Side-chain swaps in a minibinder against a Pedobacter PemK/MazF-like toxin

A tyrosine near the target's C-terminus stood out at this site, its ring met by two binder helices at once. The target was a PemK-like, MazF-like toxin of a type II toxin-antitoxin system from Pedobacter, and the binder had 94 residues. All structures and binding effects here came from computational prediction, not laboratory measurement.

Target: MNNPNIEANKGDILWSNNNLNKSGRTAHYMVFMKPYDKHYFVGAMITHSKKFDNLPLEESYLKKTDSFGKGHKVVYDNSLVVSQPLFKKLDWQPFEKVGELTAEGIAFIEKHILGSAPGFYYDNV

Starting binder: SEERRRILRLLAKAFRAAMKGDSSPADELIRYLRRNGFYKIAREVREFFEDLRRRKRRRRRRSSSDDDDDEASDDDIFIDFQQFIWELVREYFQ

The two are predicted to dock like this:
Amino acid sequence: MNNPNIEANKGDILWSNNNLNKSGRTAHYMVFMKPYDKHYFVGAMITHSKKFDNLPLEESYLKKTDSFGKGHKVVYDNSLVVSQPLFKKLDWQPFEKVGELTAEGIAFIEKHILGSAPGFYYDNV
Amino acid sequence: SEERRRILRLLAKAFRAAMKGDSSPADELIRYLRRNGFYKIAREVREFFEDLRRRKRRRRRRSSSDDDDDEASDDDIFIDFQQFIWELVREYFQ
Repeated sequence: MNNPNIEANKGDILWSNNNLNKSGRTAHYMVFMKPYDKHYFVGAMITHSKKFDNLPLEESYLKKTDSFGKGHKVVYDNSLVVSQPLFKKLDWQPFEKVGELTAEGIAFIEKHILGSAPGFYYDNV
Repeated sequence: SEERRRILRLLAKAFRAAMKGDSSPADELIRYLRRNGFYKIAREVREFFEDLRRRKRRRRRRSSSDDDDDEASDDDIFIDFQQFIWELVREYFQ
């Protein structure tokens, strides 16, 4: 299958609760960074956990309003980014866009996160 | 390796059970690891699941405030589990 239609731009913050019942899958916020193939995109996981040397997201990394001047649905107070990127499965579609990074936030992810090889989410298959 | 796949499979089973409040599969995995000489892995698995139980206990307290915000959601716990697996593979299962 070629070129599934995921409507996302670099720095979009996405959310989906599809397939929540499967082990190893979570409904969490993901920064979309780039497409990968027909099964995955590369993204960064957002968490509130301070374990595993997660990196704080500064307020300046997050846009407060969308391109229409409306406030984004999600405010990411005290959020962190996992320091290793993820191959996120596209079978979670549809994804909802719930926020955006600023250019500074995108640069932060590219500099500190995307240098590491992405990992696969272990889902016990 | 076959040993790695077995340990990871048992770990995922233990995690699913622990999220439902059943610590027996985690206890069994820790005993298996110790019996087979994986003492460092056994210690890390024990510490992970002890922390998970503490986090789940905190969430059950309705009157406890979440304004302090060290509370991990179930989503955060799943992400922590994924990072734990990645670290185990990196350190012990090259």

That tyrosine, target Y122, lay against binder L8 and A12 in helix 1 and Q82 and I85 in helix 4. Helix 4 supplied most of the interface, while helix 3 reached target K51. Each variant was made from and compared with the working design, the best so far.

L8I and R16L in helix 1 were evaluated with I79W in helix 4, and the predicted call was strongly unfavorable. The original residues had touched target Y122, S23 and the H28/M45/T47 patch, respectively; the variant could not be placed reliably. Tryptophan may have been too bulky, but its effect was not isolated.

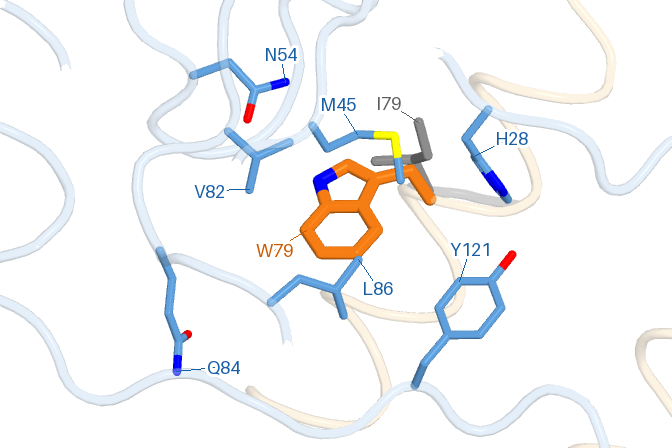
I79W near target H28 and M45, with the old side chain gray, the new one orange and target residues blue. Here and below, any dashes link polar atoms that lie close in one sampled model; a bond that most other predictions lack is treated as absent in the text.

With A12G and F78Y, the binder was expected to bind about as well. Glycine only grazed target Y122, while the new helix 4 tyrosine kept target T26 but lost G24. Binder L8 gained a backbone hydrogen bond with target Y122, perhaps compensating.

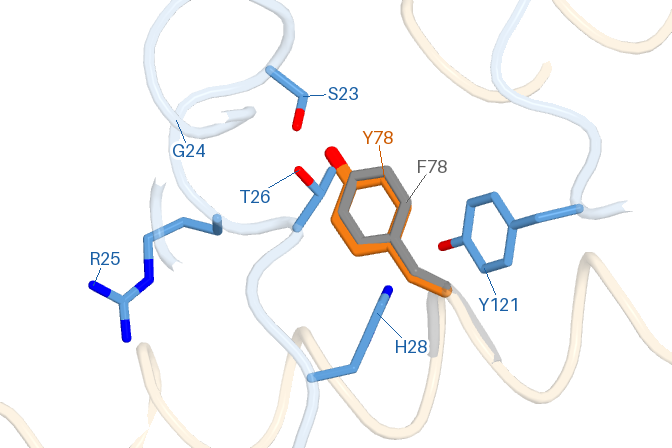
F78Y beside target G24, R25 and T26.

By the model's reckoning, D69E, F84Y and R90P made a far weaker binder. No dependable pose emerged. Binder D69, in the loop, and F84 had been marginal contacts, whereas R90 had hydrogen-bonded to target Q84. Proline cannot make that bond and disrupts helices, making it the likeliest suspect.

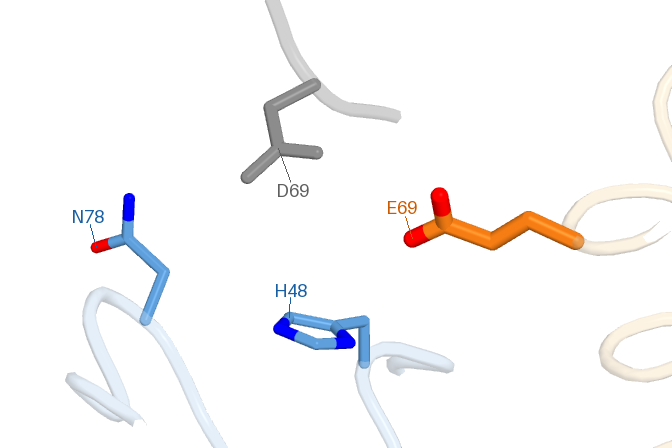
D69E near target H48 and N78, with the variant laid onto the earlier design's pose.

For D70E with I79T, the predicted call was unfavorable. Loop position 70 had no lasting target contact either way. The smaller, polar threonine kept target M45 but lost H28 and T47, suggesting that this patch needed isoleucine's fuller hydrophobic shape.

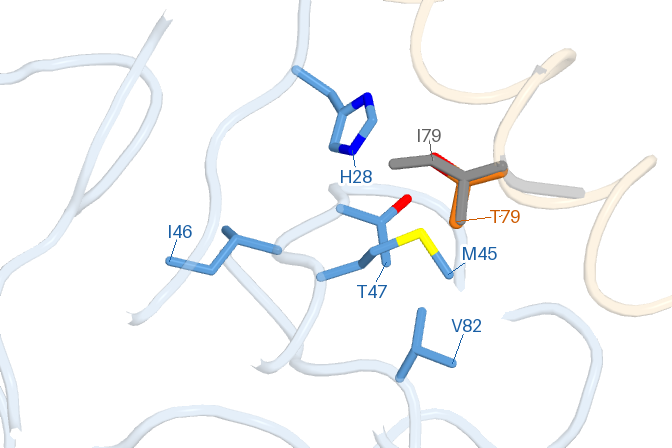
I79T among target H28, M45 and T47.

With Q82H and R90M in helix 4, predicted binding fell sharply. Histidine stayed against target Y121 and Y122 and added a hydrogen bond to the latter's backbone, but methionine lost the bond to target Q84. That loss may have mattered, though binder I79 and W86 also shed contacts.

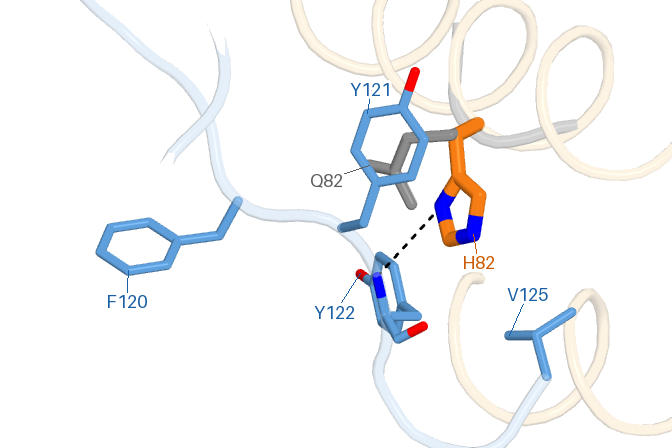
Q82H beside target Y121 and Y122.

The model rated W86N with E87L about level with the working design. Tryptophan had covered target M45, Q84, L86 and G119 and hydrogen-bonded to the F120 backbone. Asparagine hardly reached that surface, and leucine only brushed target F52. The contacts did not explain why this cost so little, and neither swap was kept.

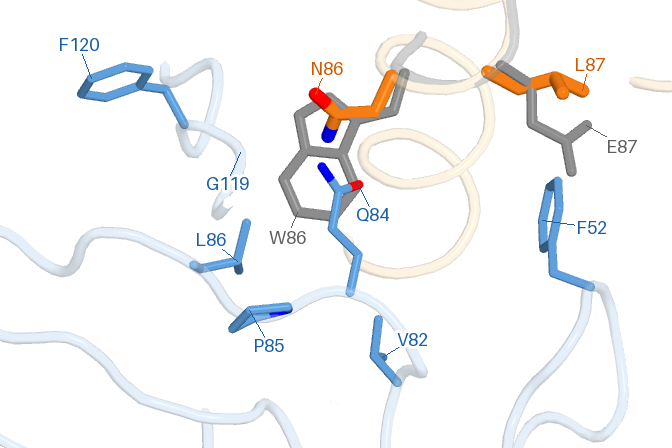
W86N and E87L near target F52, Q84 and F120.

V45A and A72L were evaluated together, and the predicted call was favorable. Binder position 45, in helix 3, stayed off the interface. In the loop, leucine reached target H48 and S49 where alanine had made no steady contact, and binder F15 and F81 picked up target V125. The added burial probably helped, though neither swap was tested alone. Both entered the working design.

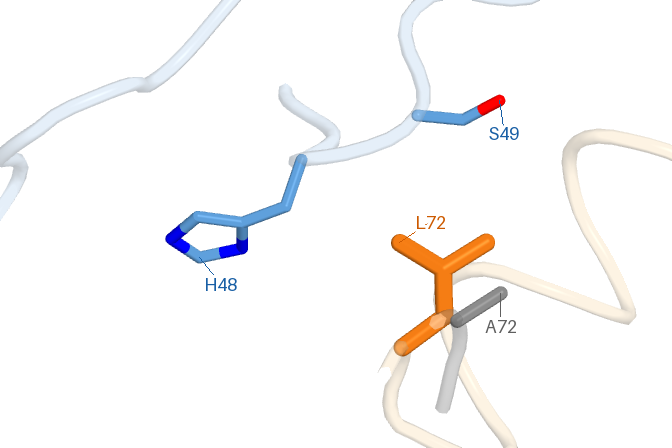
A72L beside target H48 and S49.

With K13R, W86N and E87L, the binder was expected to bind worse. Position 13 in helix 1 remained out of contact, and leucine largely withdrew from target F52. Asparagine kept target G119 and the F120 backbone bond but lost M45, Q84 and L86. The ring's coverage may have mattered more in this background.

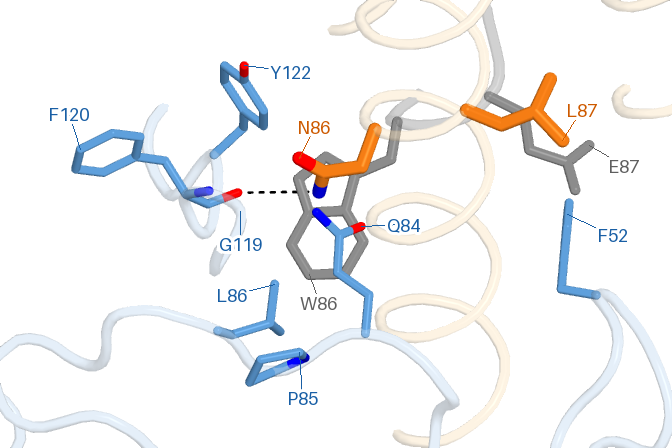
W86N and E87L near target F52, G119 and F120.

By the model's reckoning, D51E with W86N was a weaker binder. The longer acid in helix 3 lost its salt bridge to target K51, and asparagine retained only the bond to the target F120 backbone. Either the lost charge pair or the lost packing could have been responsible.

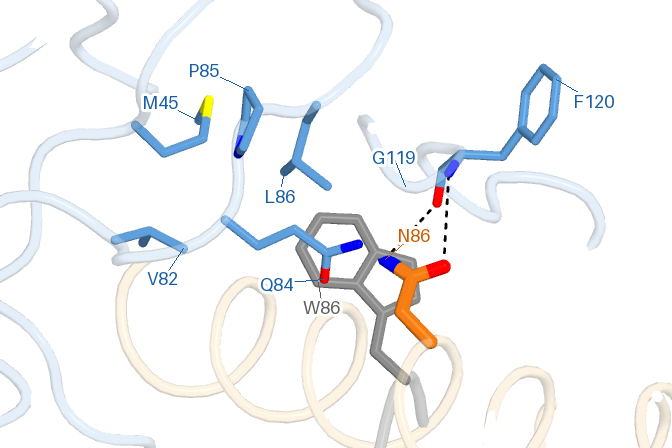
W86N facing target M45, L86 and F120.

R55K in helix 3 and D80E in helix 4 drew a neutral prediction. Both conserved charge: lysine still sat near the positive target K51, and glutamate preserved the hydrogen bond to target S49 and the contact with F52.

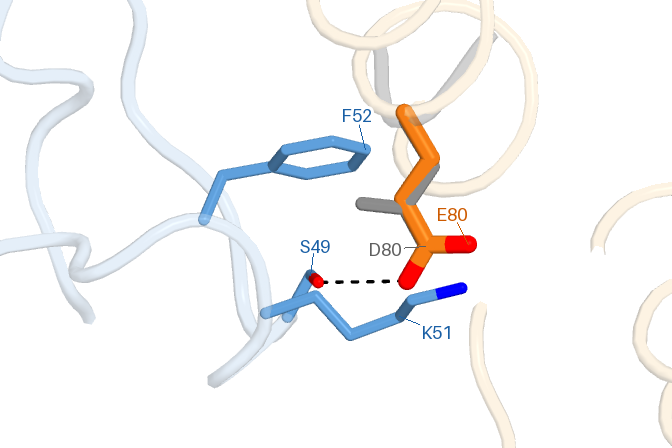
D80E beside target S49, K51 and F52.

With F78V, F84Q and W86R, expected binding was far worse. These helix 4 aromatics had covered target V125, F52 and the M45/L86 surface, respectively, and without them the model found no convincing arrangement. Removing so much hydrophobic surface at once was probably too costly.

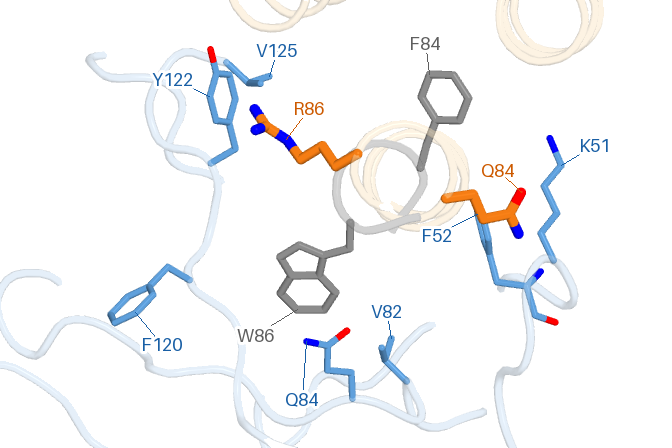
W86R and F84Q near target F52, V82 and F120, with the variant laid onto the earlier design's pose.

The model judged D75T with Q83M, both in helix 4, a much weaker binder. Position 75 shifted from target A27 to H28. Methionine still lay against target F52 and V82 but could not replace glutamine's hydrogen bond to N54, suggesting that packing alone was insufficient. Contacts with target V125 also disappeared.

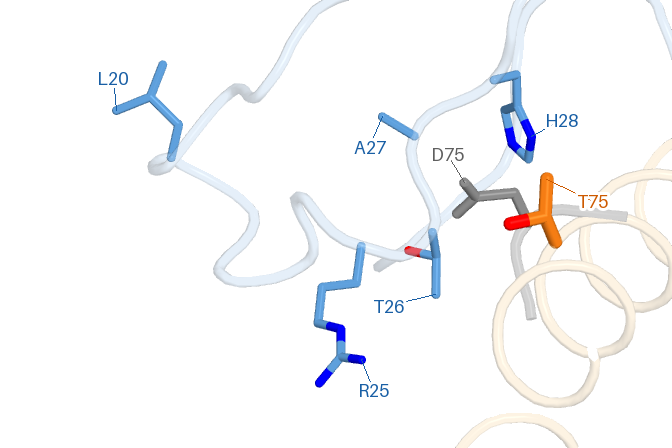
D75T near target T26, A27 and H28.

F81R and E87K were evaluated in helix 4, and the computed call was neutral. Arginine traded contact with target V125 for a hydrogen bond to the Y122 backbone, while lysine only skimmed target F52. Gains and losses apparently balanced, and the working design stood.

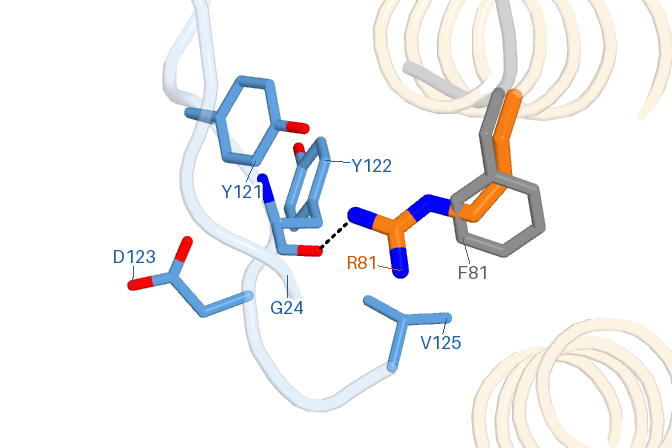
F81R near target Y122 and V125.

With R55D, F78E and E87L, the binder was predicted to bind better. Aspartate turned a like-charge encounter with target K51 into a salt bridge, and binder D80 also paired with that lysine. Where phenylalanine had touched target V125, glutamate lay along R25, Y121 and Y122, hydrogen-bonding to Y122 and to the side chain and backbone of T26. Leucine scarcely met target F52. The new acids were the likely contributors, though neither was isolated. All three swaps were carried forward.

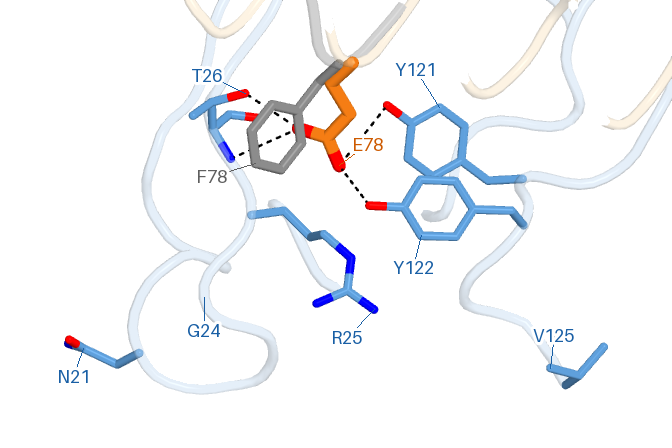
F78E among target R25, T26, Y121 and Y122.

By the model's reckoning, E50A with D75S matched the working design. Position 50 in helix 3 had no steady target partner either way. Serine kept the hydrogen bond to the target A27 backbone while giving up T26 and H28, so those contacts seemed dispensable. Neither swap was kept.

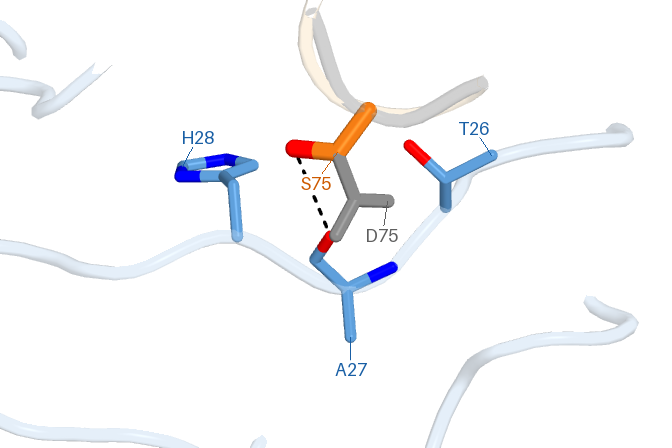
D75S beside target T26, A27 and H28.

For D51E, D69E and F84H, the predicted call was strongly unfavorable. Binder position 51 lost its faint contact with target K51, position 69 stayed clear, and histidine still met target F52. The more polar ring may have suited that partner poorly, and the salt bridge from binder D55 to target K51 also vanished.

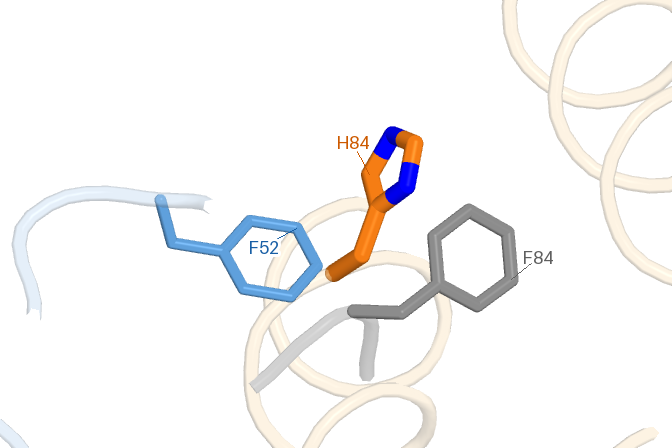
F84H against target F52.

With A12L and W86L, the binder was expected to bind worse. Position 12 still touched target Y122, although binder F15 no longer did. Leucine at 86 lost the bond to the target F120 backbone and hardly reached the surrounding surface, suggesting that hydrophobicity alone could not replace tryptophan.

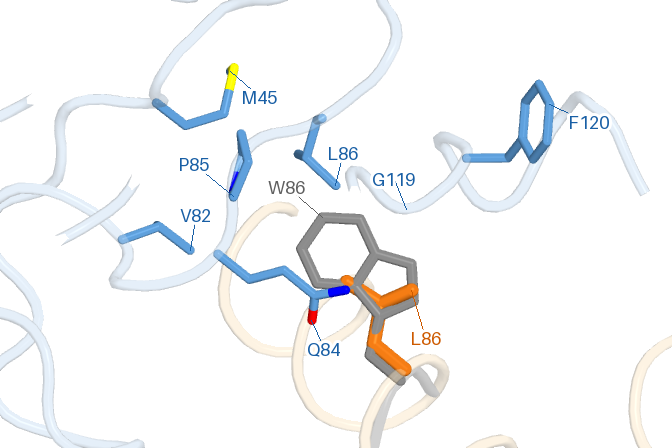
W86L near target M45, Q84 and F120.

The model made D75L, D80S and W86L a far weaker binder. Leucine at 75 lost the hydrogen bonds to target T26 and A27. Serine kept the bond to target S49 but lost the K51 salt bridge and F52 contact, and leucine at 86 again fell short. These losses probably added up.

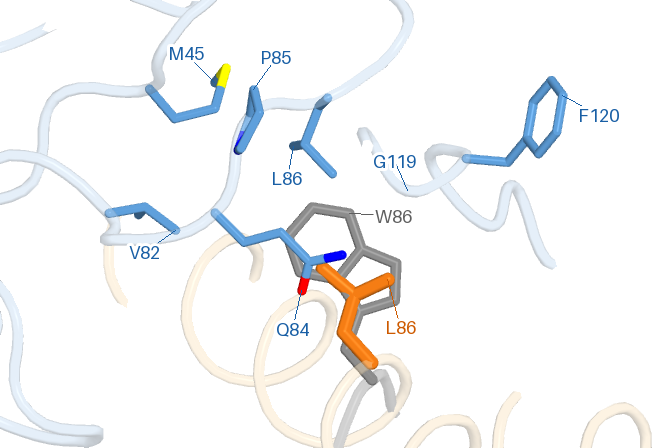
W86L facing target L86, G119 and F120.

The best design overall carried V45A, R55D, A72L, F78E and E87L. It was predicted to bind better than the start, with a confidently modelled interface.

Final binder: SEERRRILRLLAKAFRAAMKGDSSPADELIRYLRRNGFYKIAREAREFFEDLRRDKRRRRRRSSSDDDDDELSDDDIEIDFQQFIWLLVREYFQ

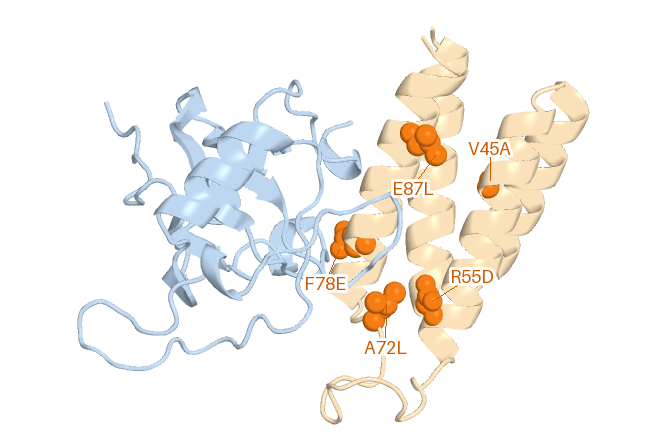
The final complex, with the target pale blue, the binder pale orange and side chains that differ from the start as orange spheres.

The predictions favored an interface carried by helix 4, with acids facing the target's polar loops: binder E78 at target T26 and Y122, binder D80 and helix 3's D55 at target K51, and the unvaried binder D76 at target T47 and H48. They also favored fitted hydrophobic side chains: binder I79 at target H28 and M45, binder F84 at target F52, loop residue L72 by target S49, and binder W86, with its broad ring and hydrogen-bond donor, between target M45 and F120. Binder Q83 and R90 supplied polar partners for target N54 and Q84.

Most swaps came in groups, so these preferences remained inferences. Binder positions 81 and 87 tolerated change, and 75 accepted serine. The predictions argued against a positive charge facing target K51, proline in helix 4, a much larger or more polar residue at 79, replacing F84, and losing the hydrogen bonds at 83 or 90. Replacing binder W86 was tolerated once, in the starting design, but accompanied weaker predicted binding in every later attempt.